# Side-chain swaps in an antibody Fv against MTERF1

The target is the chloroplastic transcription termination factor MTEF1 (MTERF1) of *Arabidopsis thaliana*.

Target sequence: AGETSDTGILFREKLIYLQDLNVDPHKALRVNPSLRSAPISSVVSVETLLSSTGLSRPAVGRILDMFPDLLTSDPESEILPVLRFLSNEISISEQDIPKSISRCPRLLISSVDYQLRPALTFLKTLGFVGRDTITSRNTVLLVSNVERTLIPKIEYLEEGLGFTREEVAKMVVRSPALLTYSVDNNLVPKVEFFIEEMRGDVKELKRFPQYFSFSLERKIKPRHRLLKEHGILMPLSEMLKVSDGQFNHWLLELRLRSAERR

Starting Fv, numbered sequentially along each chain: VH: QVQLVESGGGVVRPGRSLRLSCAASGFTFDNYYINWVRQAPGKGLEWVAIISWDGSNKYYRDSVKGRFTISRDDSKNTLYLQMNSLRTEDTAVYYCARHPYIWSGYRTFAFDIWGLGTTVTVSS VL: DIVMTQSPLSLSVTPGEPASISCRSSQSLLYSNGYNYLDWYLQKPGHSPQLLIYWASYRFSGVPDRFSGSGSGTEYTLKISRVEAEDVGVYYCMQALQTPFTFGQGTKLEIK

All structures and binding outcomes here are predicted from modelled complexes rather than measured.

## Design 1

Heavy-chain Y101→E/W103→M replaces two CDR-H3 aromatics. Y101 rests on target L49, and W103 lies against target T53, L80, L83, R84 and I97. The design comes out far behind the starting Fv in the prediction, with no reliable placement on the target. A carboxylate probably suits this largely nonpolar patch poorly, and methionine lacks the broad indole face, but the two effects cannot be separated.

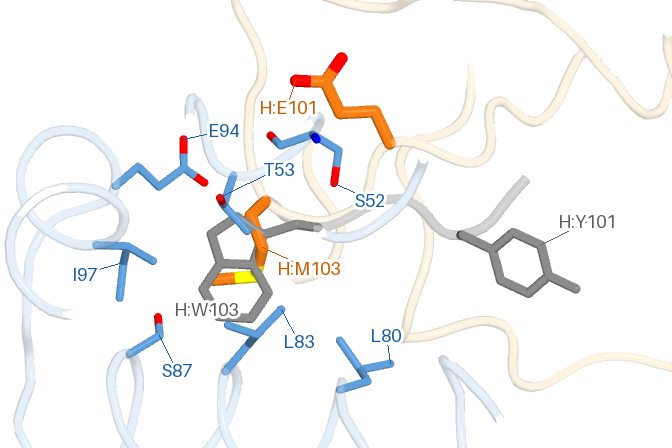
Heavy-chain Y101→E/W103→M, with old side chains in gray, new ones in orange and target residues, including T53, L80 and L83, in blue. The close-ups each come from a single predicted structure, whose polar contacts are dashed; the text follows the consensus of the predictions, so the two can differ.

## Design 2

Heavy-chain Y33→G/R98→K alters two residues without lasting target contact. The prediction puts it level with the start, and neither swap is kept. The new residues also stay off the target. Small shifts elsewhere may cancel out: heavy-chain D30, for example, gains a salt bridge to target R84, while heavy-chain W103 leaves target L80.

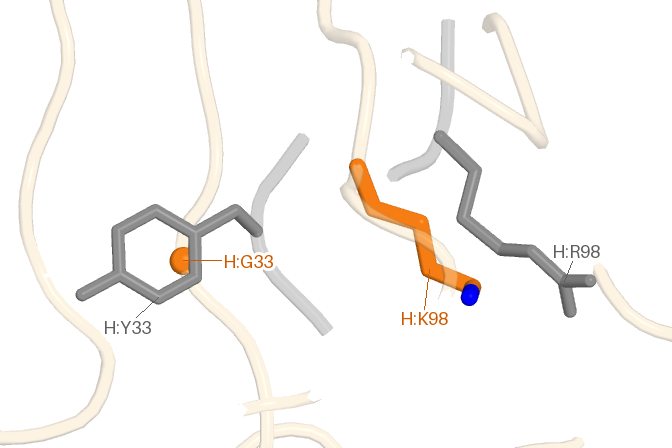
Heavy-chain Y33→G/R98→K, with no target residue near enough to draw.

## Design 3

Heavy-chain W53→E puts an acid in place of a CDR-H2 tryptophan that leans on target R84. This single swap falls far behind the start in the prediction, and no dependable pose emerges. Although glutamate could pair with arginine, the site appears to prefer a broad ring against the arginine side chain.

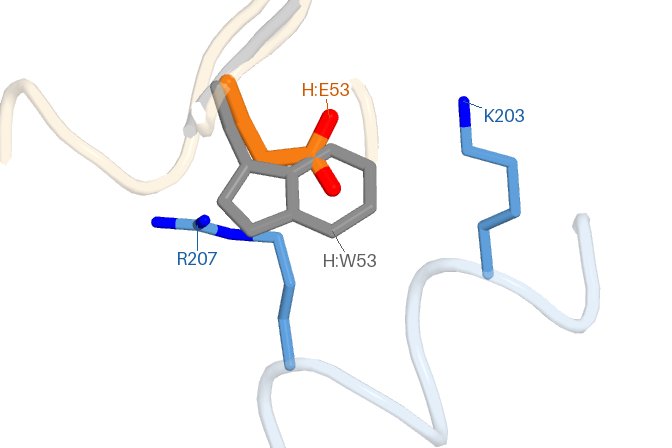
Heavy-chain W53→E near target K203 and R207, with the old binder superposed on the new pose.

## Design 4

Heavy-chain Y33→G/T108→P changes CDR-H1 and CDR-H3 at positions that do not steadily engage the target. It comes out ahead in the prediction and becomes the best design so far. Neither new residue makes a stable contact, but heavy-chain F109 now reaches target S52. That contact also appears in design 2 without benefit, so it does not explain the gain. Proline may instead restrict the shape of the loop.

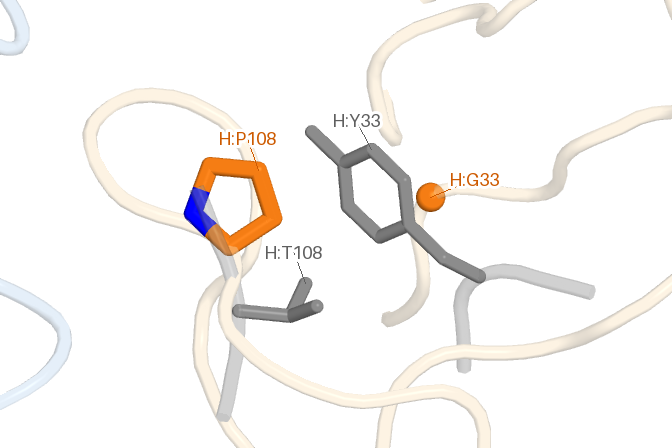
Heavy-chain Y33→G/T108→P, with no target residue in drawing range.

## Design 5

Heavy-chain I102→Q accompanies light-chain Y35→D/Y58→F. The isoleucine touches target L49. Both tyrosines hydrogen-bond to target E47, with light-chain Y35 also bonding to target S51 and light-chain Y58 to target R57. The prediction leaves this design far behind design 4, without a credible pose. Losing both hydroxyls and placing an acid near target E47 are plausible causes, as is the lost nonpolar contact.

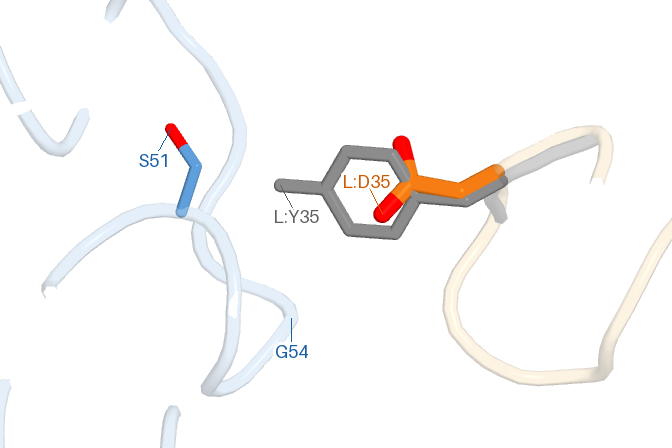
Light-chain Y35→D near target S51 and G54, with the old binder superposed on the new pose.

## Design 6

Heavy-chain R107→Q/F109→S is combined with light-chain Y58→R. The arginine grazes target S52, the phenylalanine covers target T48 and S52, and the tyrosine contacts target V44, E47 and R57. The result is far behind design 4 in the prediction, and its placement is uncertain. Serine probably cannot fill the ring's space, and the new arginine may repel target R57, though no swap is isolated.

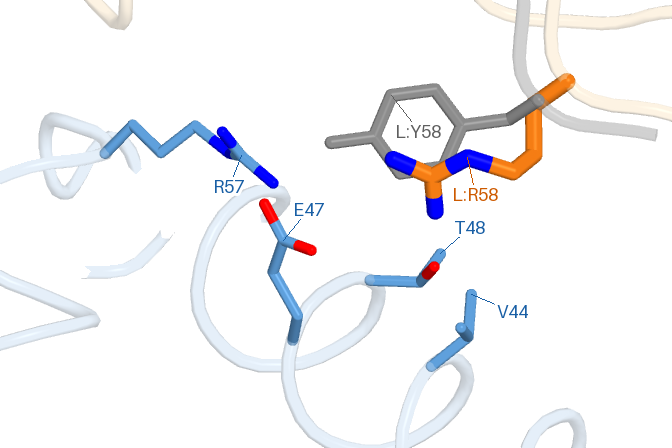
Light-chain Y58→R with target V44, E47, T48 and R57.

## Design 7

Heavy-chain I102→T/Y106→K/P108→T makes CDR-H3 more polar and restores its original threonine. I102 touches target L49, Y106 brushes target T53, G54 and E94, and the proline has no steady partner. Ahead of design 4 in the prediction, this becomes the best design so far.

None of the new residues holds a target contact. However, target E94 gains a hydrogen bond from heavy-chain S104 and a salt bridge from heavy-chain R107, and light-chain W55 meets target S52. The benefit may therefore be indirect, with the loop presenting its existing polar groups better.

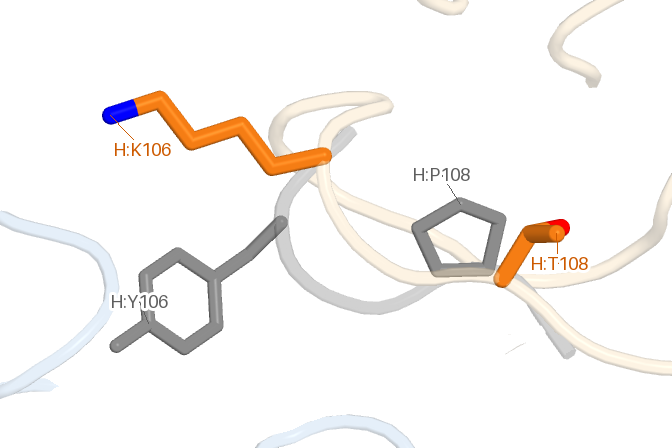
Heavy-chain Y106→K/P108→T, with the old binder superposed on the new pose and no target residue near enough to draw.

## Design 8

Light-chain W55→M/Y58→R replaces two CDR-L2 rings. W55 lies across target T48, S51 and S52, while the tyrosine rests on target V44 and hydrogen-bonds to target E47 and R57. In the prediction the pair lands far behind design 7, with no trustworthy pose. Flexible side chains probably cover this helix less well than rings do. Design 6 shares the arginine swap, which makes it suspect, though it is untested alone.

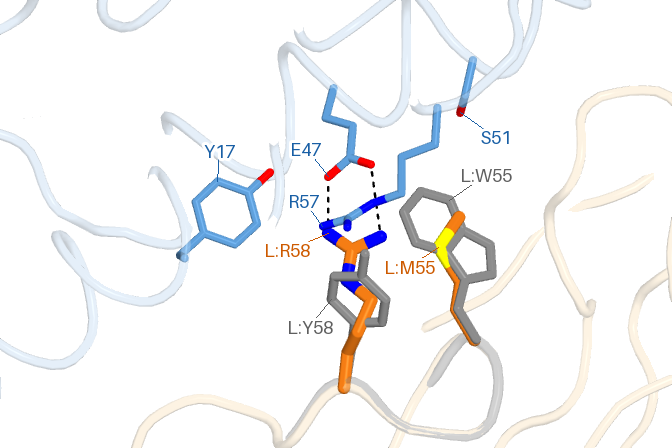
Light-chain W55→M/Y58→R near target Y17, E47, S51 and R57, with the old binder superposed on the new pose.

## Design 9

Heavy-chain W103→F shrinks the ring that sits against target T53, L83, S87 and E94. It comes out behind design 7 in the prediction. Phenylalanine keeps those partners and adds target I97, but polar links disappear elsewhere: heavy-chain N31 to target R84, heavy-chain R107 to target E94, and light-chain N33 to the backbone of target S51. In this background, the smaller ring may change how the Fv sits.

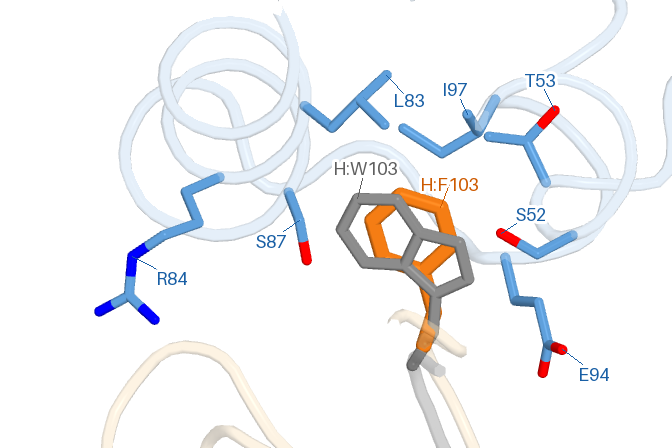
Heavy-chain W103→F among target residues including T53, L83, S87, E94 and I97.

## Design 10

Heavy-chain D54→N/S104→T makes two conservative changes. The aspartate skims target N88, and the serine hydrogen-bonds to target E94. The design edges slightly ahead of design 7 in the prediction and is now the best design so far. Both contacts persist, while heavy-chain Y101 gains target L80 and light-chain W55 loses target S52. Either the removed charge or threonine's added methyl could help, and the contacts do not settle which.

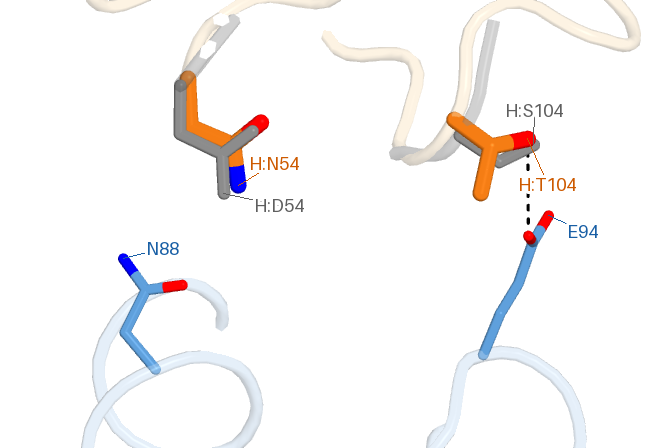
Heavy-chain D54→N/S104→T with target N88 and E94.

## Design 11

Heavy-chain D30→P is paired with light-chain Y54→H. The aspartate holds target R84 through a salt bridge and a backbone hydrogen bond, and the framework tyrosine rests on and hydrogen-bonds to target T48. The prediction places this design far behind design 10.

Proline retains only the backbone bond, and histidine scarcely reaches target T48. Heavy-chain T104 and R107 lose their polar links to target E94. These losses apparently outweigh new contacts from heavy-chain P100 and W103 to target T48 and S52, respectively.

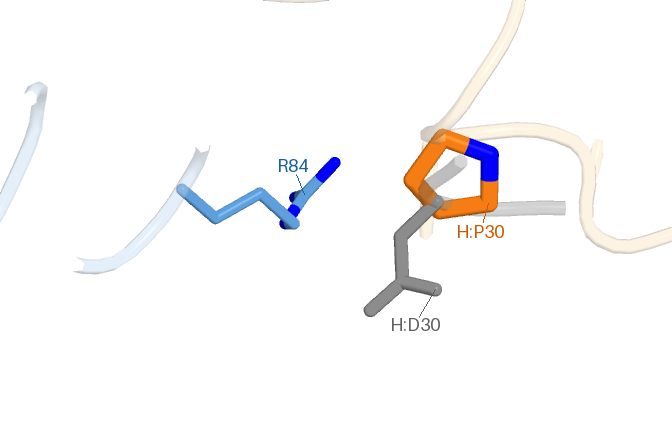
Heavy-chain D30→P beside target R84.

## Design 12

In heavy-chain N57→S/Y101→W/W103→F, the asparagine has no steady partner. Y101 touches target L49 and L80 and makes a backbone hydrogen bond to target S52, while W103 meets target T53, L83, S87 and E94. The design draws level in the prediction, so design 10 stays.

Heavy-chain W101 keeps the backbone bond and trades target L49 for L83, which heavy-chain F103 gives up as it reaches target I97. Heavy-chain W53 and N54 engage target N88. The rings seem to redistribute coverage of the patch without net gain.

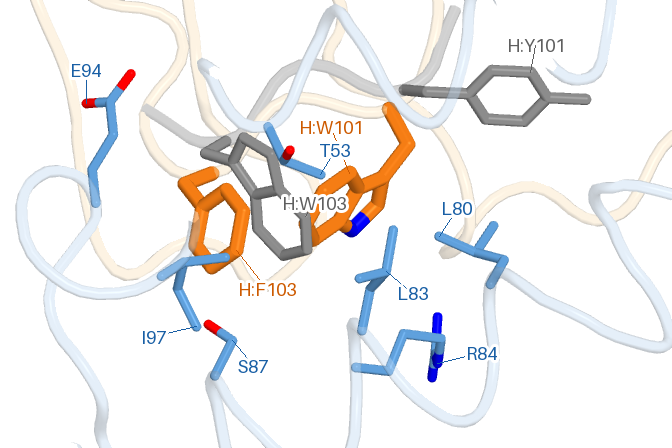
Heavy-chain Y101→W/W103→F among target residues including T53, L80, L83 and I97.

## Design 13

Heavy-chain G55→S/Y101→W/W103→F repeats the ring exchange over target L49, L80 and L83, now also changing a glycine without stable target contact. The prediction shows no real difference from design 10, which is retained. The serine makes no lasting contact, heavy-chain W101 spans those leucines, and heavy-chain F103 meets target S87, S93, E94 and I97. The patch again appears to accept either arrangement of rings.

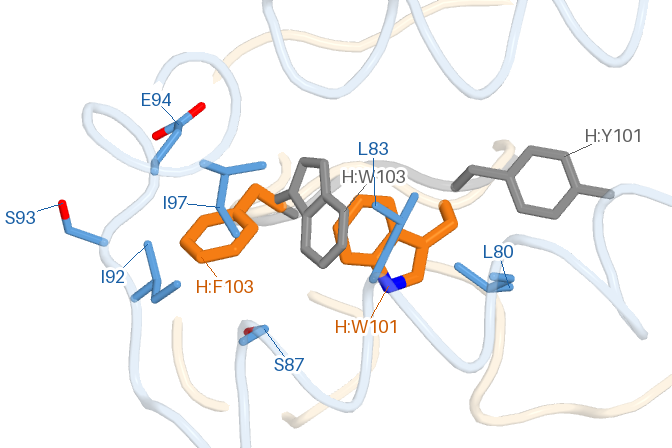
Heavy-chain Y101→W/W103→F among target residues including L80, L83, S93 and E94.

## Design 14

Heavy-chain N57→S/W103→F changes the noncontacting asparagine and the tryptophan on target T53, L83, S87 and E94. It finishes about even with design 10 in the prediction and is not kept. The serine stays off the target, and phenylalanine contacts target T53, L83 and R84.

The salt bridge from heavy-chain R107 to target E94 is lost, as in design 9, so that loss alone cannot explain the earlier setback. The cost of phenylalanine seems to depend on the surrounding sequence.

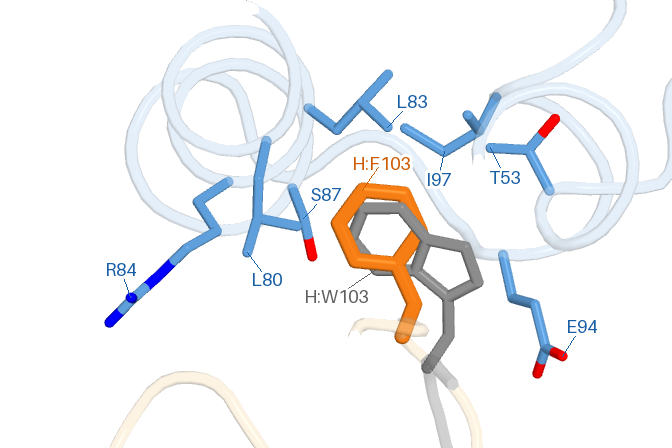
Heavy-chain W103→F among target residues including T53, L83, R84 and E94.

## What the target wants from a binder

Design 10 is the best overall and comes out far ahead of the start in the prediction, with moderate confidence in its modelled interface. It carries heavy-chain Y33→G/D54→N/I102→T/S104→T/Y106→K.

Final sequence: VH: QVQLVESGGGVVRPGRSLRLSCAASGFTFDNYGINWVRQAPGKGLEWVAIISWNGSNKYYRDSVKGRFTISRDDSKNTLYLQMNSLRTEDTAVYYCARHPYTWTGKRTFAFDIWGLGTTVTVSS VL: DIVMTQSPLSLSVTPGEPASISCRSSQSLLYSNGYNYLDWYLQKPGHSPQLLIYWASYRFSGVPDRFSGSGSGTEYTLKISRVEAEDVGVYYCMQALQTPFTFGQGTKLEIK

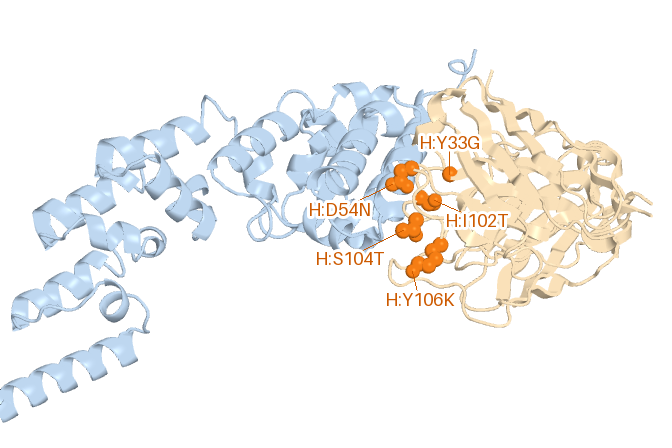
The final complex, with the target in pale blue, the binder in pale orange and side chains that differ from the start as orange spheres.

The predictions favor aromatic coverage of the target's helices, bordered by polar bonds. Heavy-chain positions 101 and 103 suit large rings over target L49, L80 and L83, with tryptophan the safer choice at 103. Target R84 is best served by heavy-chain W53, and probably by the acid of heavy-chain D30. Heavy-chain T28, N31 and Y32 hydrogen-bond to target E76, although no swap tests them. Target E94 suits a hydroxyl at heavy-chain 104 and a positive charge at heavy-chain 107.

Along target V44 to R57, the predictions favor keeping heavy-chain F109 and light-chain W55 for their rings, and light-chain Y35, Y54 and Y58 for both rings and hydroxyls, though this evidence comes from combined swaps. They disfavor replacing these core aromatics, in either chain, with charged, small or flexible side chains. The predicted gains come from leaving that core intact and adjusting the loop residues around it.